Mutational trials on a minibinder against a gammaproteobacterial short-chain dehydrogenase

The starting design was a 73-residue minibinder, modelled with its first strand paired along a strand of the target, a short-chain dehydrogenase from Gammaproteobacteria. The target sequence may represent only part of that protein.

Target sequence: MTQPSHTAFITGASSGIGAIYAERLAARGYNLILAARREDRLQALADQLQARYAIQASILKADLSEEHGIAAVEQRLQQDPAIDLFINNAGTAKLAGFLASTPREHQAIHTLNTTALLRLSYAALAAFTPRRRGR

Starting binder sequence: DEELEVTVIVFFDTEREENVATFDVPDLGLSFVFRGSADTVAEKLERVIFGGSFEELEEEIVEFDDIDDILDN

Predicted complex (target, then binder):
Amino acid sequence: MTQPSHTAFITGASSGIGAIYAERLAARGYNLILAARREDRLQALADQLQARYAIQASILKADLSEEHGIAAVEQRLQQDPAIDLFINNAGTAKLAGFLASTPREHQAIHTLNTTALLRLSYAALAAFTPRRRGR
Amino acid sequence: DEELEVTVIVFFDTEREENVATFDVPDLGLSFVFRGSADTVAEKLERVIFGGSFEELEEEIVEFDDIDDILDN
Repeated sequence: MTQPSHTAFITGASSGIGAIYAERLAARGYNLILAARREDRLQALADQLQARYAIQASILKADLSEEHGIAAVEQRLQQDPAIDLFINNAGTAKLAGFLASTPREHQAIHTLNTTALLRLSYAALAAFTPRRRGR
Repeated sequence: DEELEVTVIVFFDTEREENVATFDVPDLGLSFVFRGSADTVAEKLERVIFGGSFEELEEEIVEFDDIDDILDN
């Protein structure tokens, strides 16, 4: 007898849209890895979702404005083969290029926060493609 | 000097045997869904994040309401 196991890895999970994703995925039976800067809020959410939805939830304290926080998320994506869904929600970005009202706004796209978005997306793509597991 | 919230969702679609990445900016009502090889998806994400080729990406603008729409489509 095998138990199907899907794990979602969610950054920015302690509040806002990230917490909404965490609850919806727990309701669908996903196990969770919840990452954010606020360890106390993460632990409270993990405890709540485990109690409510009979899933496993773990936390990862990570600050995605810092190199070591980004690296911790990359390493977890590479090292945990159960992960088959990644939600990067810890970032804000200045996406002035979509507003396209002045030439200066094209340069604002190259903010420090966009590096974390792209790096972690590459890490997820690299991890998931060989696994051929997901939705 | 406005910061916009961005969500990127990445998974592998086993039915189509391809990678999927979404790029969502709720405050602008703007969403992209990129599908394909890992290299193709990564290149399109790079383009939207760095803003170099919006005209080439307009065909991939989509509307979706929530994560269930992403996972089910």

All structures and binding effects described here, however plausible, were computed rather than measured.

Binder Leu4, Val8, Val10 and Phe12 made backbone hydrogen bonds with target Ala93, Asn88, Phe86 and Arg135, respectively. The binder's first helix covered target Leu117, Leu118, Tyr122 and Leu125, and its second met target Phe98. Its third helix lay against target Tyr21 and Leu25, while acidic residues in and beside that helix formed salt bridges with target Arg24, Arg28 and Arg135. This design was the first lead, and each trial placed mutations in the current lead, the best binder up to that point.

Trial 1. Tyrosine in place of Phe12, with glutamate in place of Asp66, left predicted affinity about the same, and neither was kept. In the first strand, Tyr12 retained the old contacts and added a hydrogen bond to target Arg132. The loop residue Glu66 lost the salt bridge to target Arg24, and binder Asp68 switched to that arginine from target Arg28. Gains and losses may have offset each other.

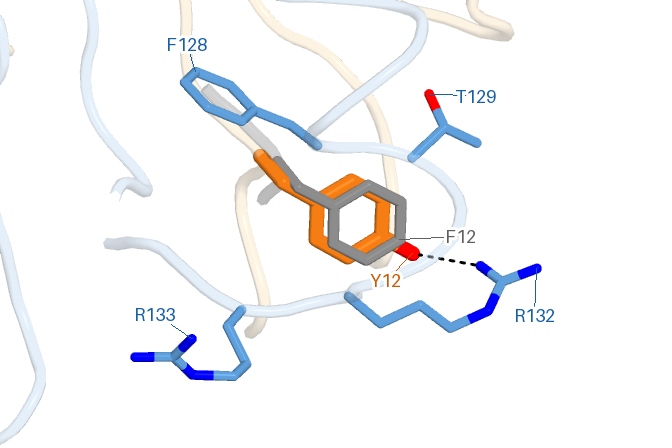
Tyrosine (orange) in place of binder Phe12 (gray), with target Phe128, Thr129, Arg132 and Arg133 in blue. In every panel, a dashed line is a polar contact in that particular model; the text counts only contacts that most of the models share.

Trial 2. Glycine in place of Phe11 scored far below the current lead and was discarded. The first-strand phenyl ring had rested against target Leu85 and Arg135, whereas glycine only grazed Asp84, Leu85 and Phe128. Removing the ring probably left that surface uncovered, and glycine's flexibility may also have loosened the strand.

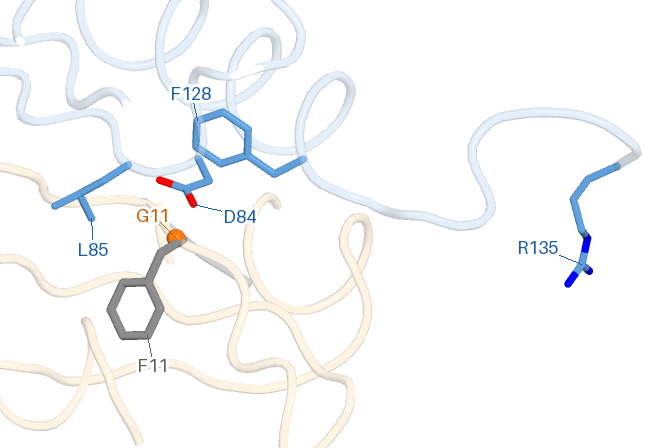
Glycine in place of binder Phe11, with target Asp84, Leu85, Phe128 and Arg135.

Trial 3. Isoleucine in place of Leu4 and alanine in place of Glu5 came out level in the prediction, so the lead stood. At the start of the first strand, Ile4 kept the backbone bond to target Ala93 and reached target Leu95, as did binder Leu28. Position 5 made only marginal contact before and after. The added hydrophobic contact brought no evident net benefit.

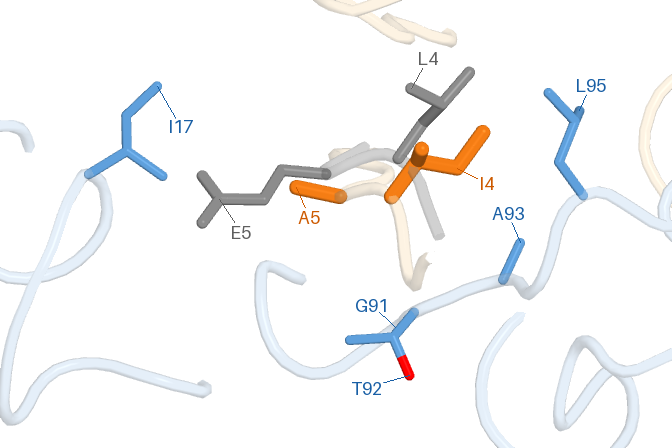
Isoleucine and alanine in place of binder Leu4 and Glu5, with target Gly91, Thr92, Ala93 and Leu95.

Trial 4. Isoleucine in place of Phe11 was predicted to impair binding and was not retained. Close contact with target Leu85 and Arg135 disappeared, binder Phe12 stopped resting on target Arg132, and binder Glu3 lost its hold on target Thr92. Isoleucine is hydrophobic and well suited to strands, so the missing property was probably the ring's reach or flat shape.

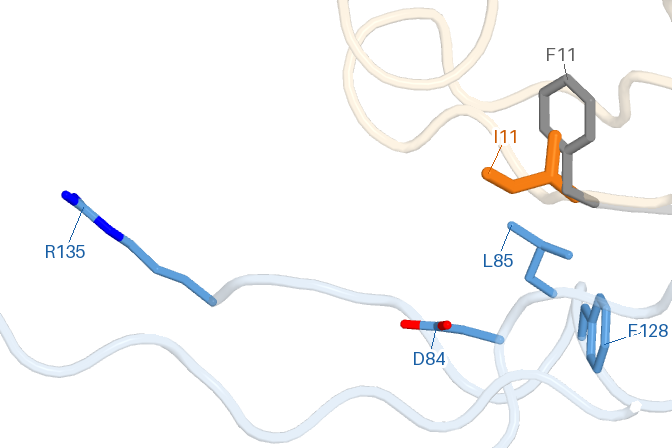
Isoleucine in place of binder Phe11, with target Asp84, Leu85, Phe128 and Arg135.

Trial 5. With leucine in place of Thr7 and glutamate in place of Leu71, predicted affinity fell sharply, and both were dropped. In the first strand, Thr7 had touched target Tyr21 and hydrogen-bonded to Asn89. In the third helix, Leu71 had nestled among target Arg28, Leu85 and Arg135. The variant could not be placed reliably, so its contacts were unknown. Losing a hydroxyl or charging a packed site could each have been costly, but the trial did not separate them.

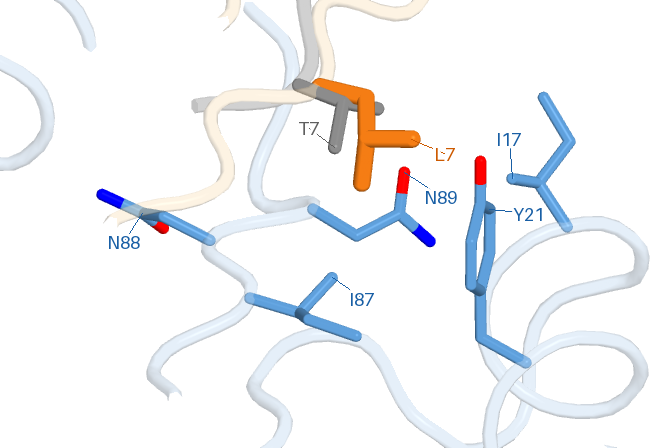
Leucine in place of binder Thr7, with target Ile17, Tyr21, Ile87, Asn88 and Asn89.

Trial 6. Serine in place of Asp1 and tyrosine in place of Leu4 came out ahead in the prediction, and this design became the current lead. Tyr4 preserved the backbone bond to target Ala93 and extended over target Leu95 and Leu99. The terminal Ser1 brushed target Lys94, where aspartate had made no lasting contact, while binder Ile49 lost contact with target Thr114. Aromatic coverage of the leucines was a plausible explanation, although neither mutation was tested alone.

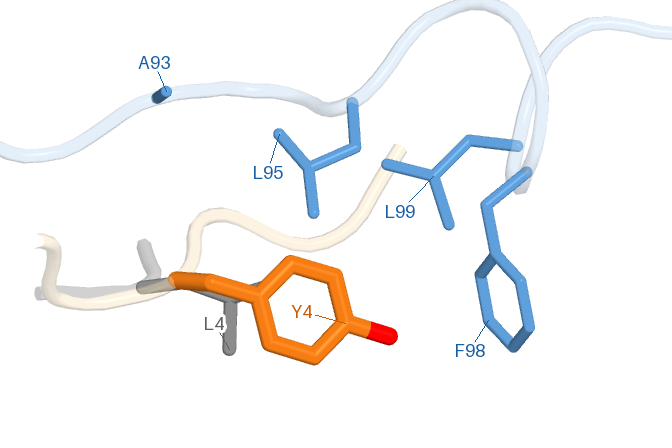
Tyrosine in place of binder Leu4, with target Ala93, Leu95, Phe98 and Leu99.

Trial 7. Leucine in place of Glu46 scored on a par with the current lead and was not adopted. Glutamate in the first helix had leaned on target Leu118, which leucine scarcely reached, and the salt bridge from binder Glu17 to target Arg132 was also lost. A more hydrophobic side chain thus did not produce closer packing here.

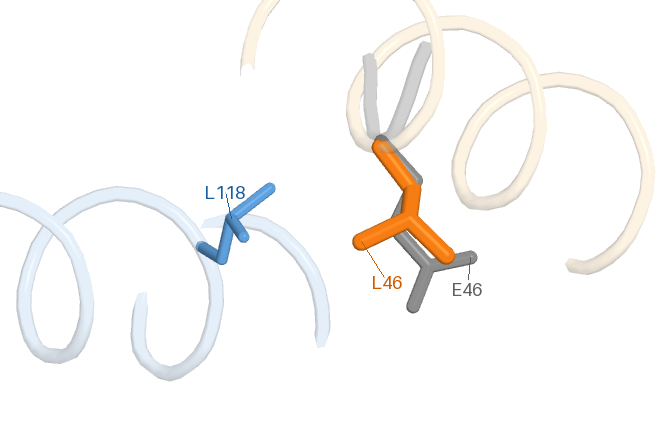
Leucine in place of binder Glu46, with target Leu118.

Trial 8. Valine in place of Phe11, combined with glutamate in place of Asp66, was far inferior by the score and was rejected. Val11 reached neither target Leu85 nor Arg135, and Glu66 gave up the salt bridge to target Arg24. Nearby, binder Phe12 lost its backbone bond to target Arg135, and binder Thr14 left target Arg133 and Gly134. Trials 1, 2 and 4 made the missing ring the likelier cause, without isolating the effect of valine.

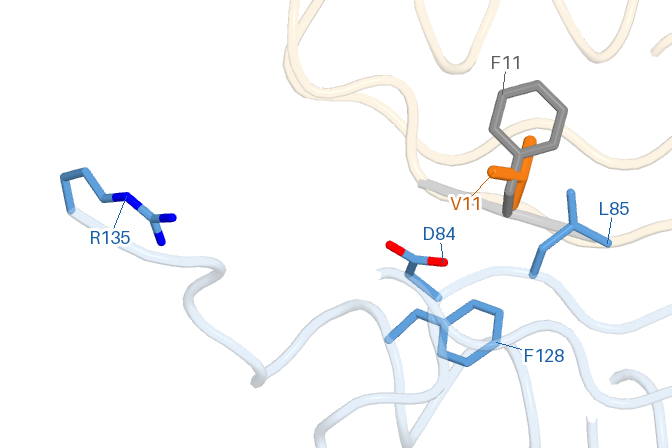
Valine in place of binder Phe11, with target Asp84, Leu85, Phe128 and Arg135.

Trial 9. Phenylalanine in place of Leu28 and valine in place of Leu71 came out behind in the prediction, leaving the lead unchanged. Loop residue 28 shifted from target Phe98 to Leu99, and binder Tyr4 lost contact with target Leu95. Val71 still met target Arg28 and made a backbone hydrogen bond to Arg135, but its packing moved from Leu85 and Arg135 to Leu25 and Tyr30. Crowding near Tyr4, valine's shorter reach, or both may have been responsible.

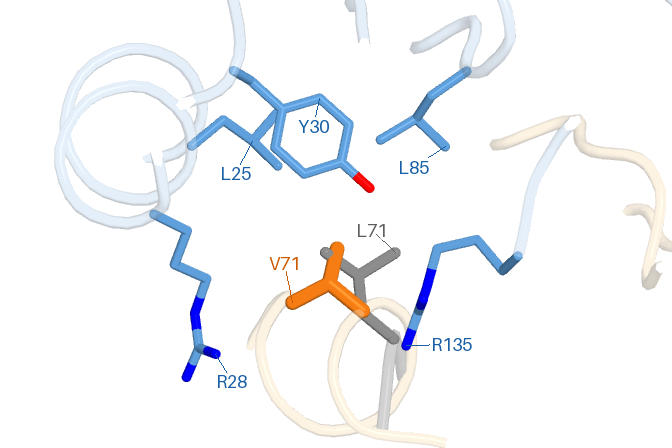
Valine in place of binder Leu71, with target Leu25, Arg28, Tyr30, Leu85 and Arg135.

Trial 10. Serine in place of Ile9, with arginine in place of Phe23, was predicted to impair binding severely, and neither was kept. In the first strand, Ile9 had covered target Tyr21 and Ile87, and in the second, Phe23 had covered target Leu95. No dependable arrangement of the complex emerged. Both mutations put polar groups at hydrophobic sites, so either could have contributed.

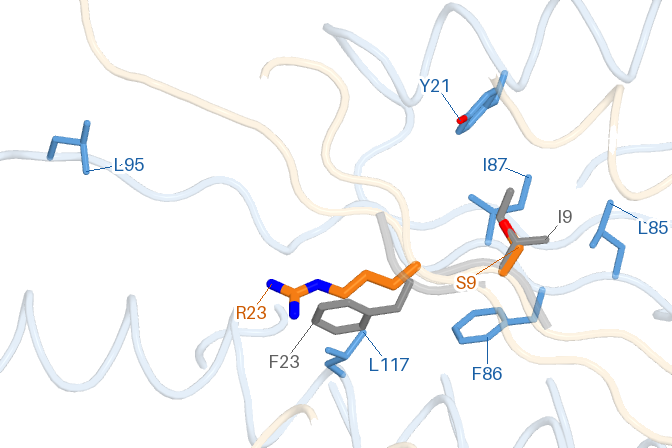
Serine and arginine in place of binder Ile9 and Phe23, with target Tyr21, Ile87 and Leu95.

Trial 11. With isoleucine in place of Val10 and methionine in place of Ile61, predicted affinity rose, and both were carried forward. Like valine, the first-strand Ile10 bonded to the backbone of target Phe86 and sat against Ser121, Ala124, Leu125 and Phe128. Loop position 61 had no persistent target contact in either form. The unchanged contacts did not explain the gain, though a snugger fit at position 10 or an internal effect of methionine was possible.

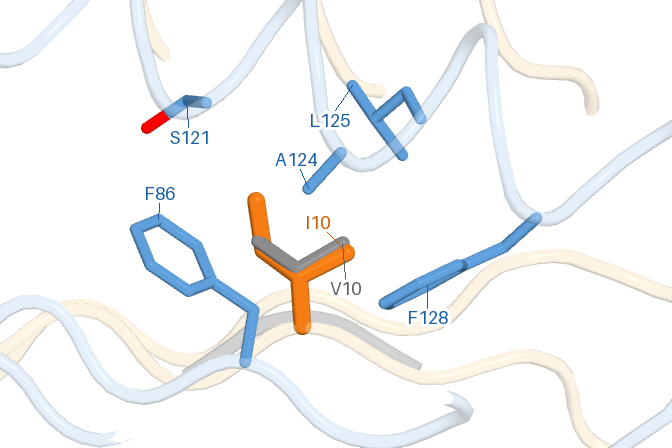
Isoleucine in place of binder Val10, with target Phe86, Ser121, Ala124, Leu125 and Phe128.

Trial 12. Aspartate in place of Val48 scored below the current lead and was set aside. This first-helix valine had only skimmed target Leu95, and aspartate made no lasting contact. So small a change at the interface hardly accounted for the result. Aspartate, which is charged and a poor helix former, may instead have disturbed the binder's own fold.

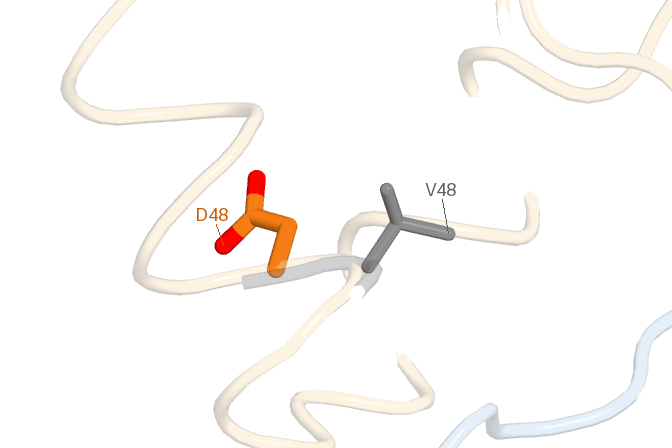
Aspartate in place of binder Val48, with the old binder laid onto the new pose and no target residue near enough to draw.

Trial 13. Valine in place of Glu3 and lysine in place of Glu15 made no appreciable difference to predicted binding, and the lead was retained. Both lay in loops flanking the first strand. Val3 still touched target Thr92 but lost the hydrogen bond to it and the contact with Lys94, while Lys15 lost a faint contact with target Arg135. Binder Val6 gained contacts with target Gly91 and Thr92, which may have compensated.

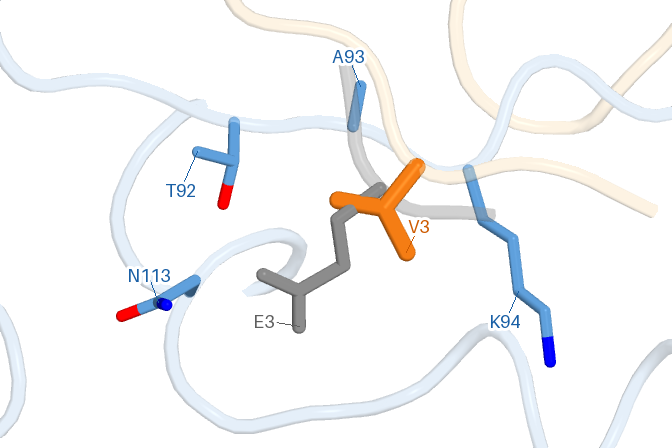
Valine in place of binder Glu3, with target Thr92, Ala93, Lys94 and Asn113.

Trial 14. Tyrosine in place of Phe11 was superior by the score and entered the current lead. Its ring stayed against target Leu85 and Arg135, consistent with an aromatic preference at this site. In the third helix, binder Leu71 gained target Tyr21 and Leu25, and binder Ile67 exchanged target Leu25 for Ile20, while binder Asp66 lost its salt bridge to target Arg24. No hydrogen bond from the new hydroxyl to the target appeared, so the benefit may have come indirectly, through resettling of that helix.

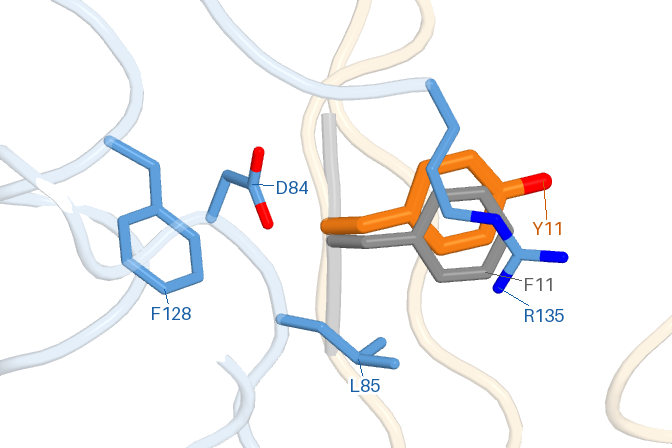
Tyrosine in place of binder Phe11, with target Asp84, Leu85, Phe128 and Arg135.

Trial 15. Leucine in place of Val25 and serine in place of Leu30 scored about even with the current lead and were not taken up. In the second strand, Leu25 kept target Leu95 and added Phe98. Position 30, in the third strand, had no stable target contact in either design. As in trial 3, extra aliphatic contact near target Leu95 gave no clear net advantage.

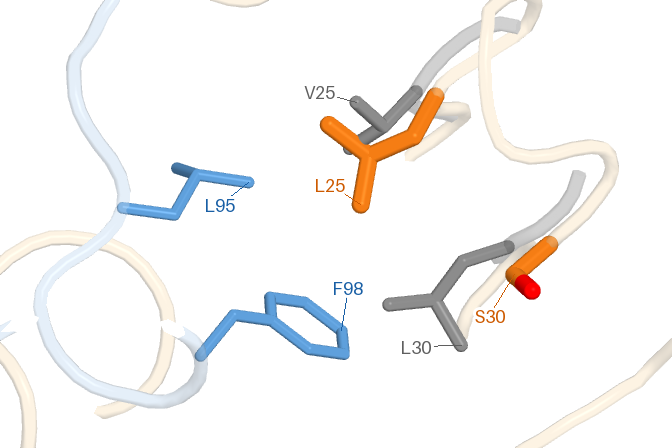
Leucine and serine in place of binder Val25 and Leu30, with target Leu95 and Phe98.

Trial 16. Alanine in place of Asp13 came out far behind in the prediction and was discarded. Asp13, at the end of the first strand, had made only glancing contact with target Arg135. Yet without it, binder Tyr11 lost contact with that arginine, and binder Phe12 lost both its backbone bond to it and its packing against target Arg132. The carboxylate may have helped to position Arg135 electrostatically or to shape the end of the strand.

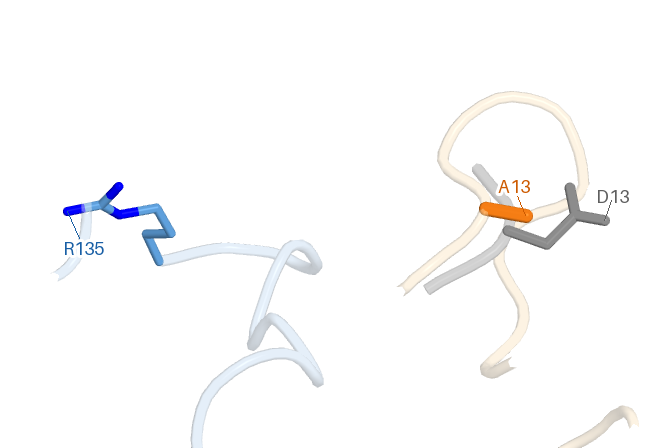
Alanine in place of binder Asp13, with target Arg135.

The best design overall came from trial 14. It carried serine in place of Asp1, tyrosine in place of Leu4, isoleucine in place of Val10, tyrosine in place of Phe11 and methionine in place of Ile61. It scored far above the starting design, and its interface was predicted with confidence.

Final binder sequence: SEEYEVTVIIYFDTEREENVATFDVPDLGLSFVFRGSADTVAEKLERVIFGGSFEELEEEMVEFDDIDDILDN

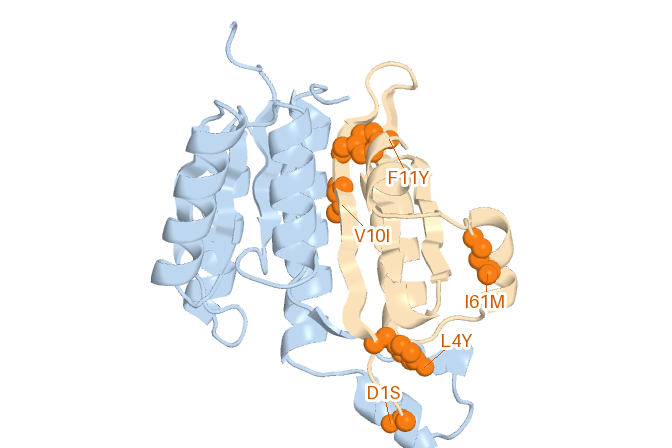
The whole final complex, with the target in pale blue, the binder in pale orange and side chains that differ from the start as orange spheres.

The predictions favored a binder whose first strand paired with the target backbone from Phe86 to Ala93 and at Arg135. The clearest preferences were an aromatic ring at binder position 11, ideally tyrosine, against target Leu85 and Arg135, and aspartate over alanine at position 13. Paired mutations gave less direct support for tyrosine at 4 near target Leu99, threonine at 7 beside target Asn89, isoleucine at 10, hydrophobic residues at 9 and 23, and leucine at 71. Binder Ile49 and Phe50 against target Leu118, and binder Asp68 and Asp72 against the target's arginines, also carried the modelled interface but were never varied. The predictions disfavored small or beta-branched residues at 11, aspartate at 48, and designs that put polar groups at packed hydrophobic sites. They also cautioned against treating a residue as dispensable merely because it made little contact with the target.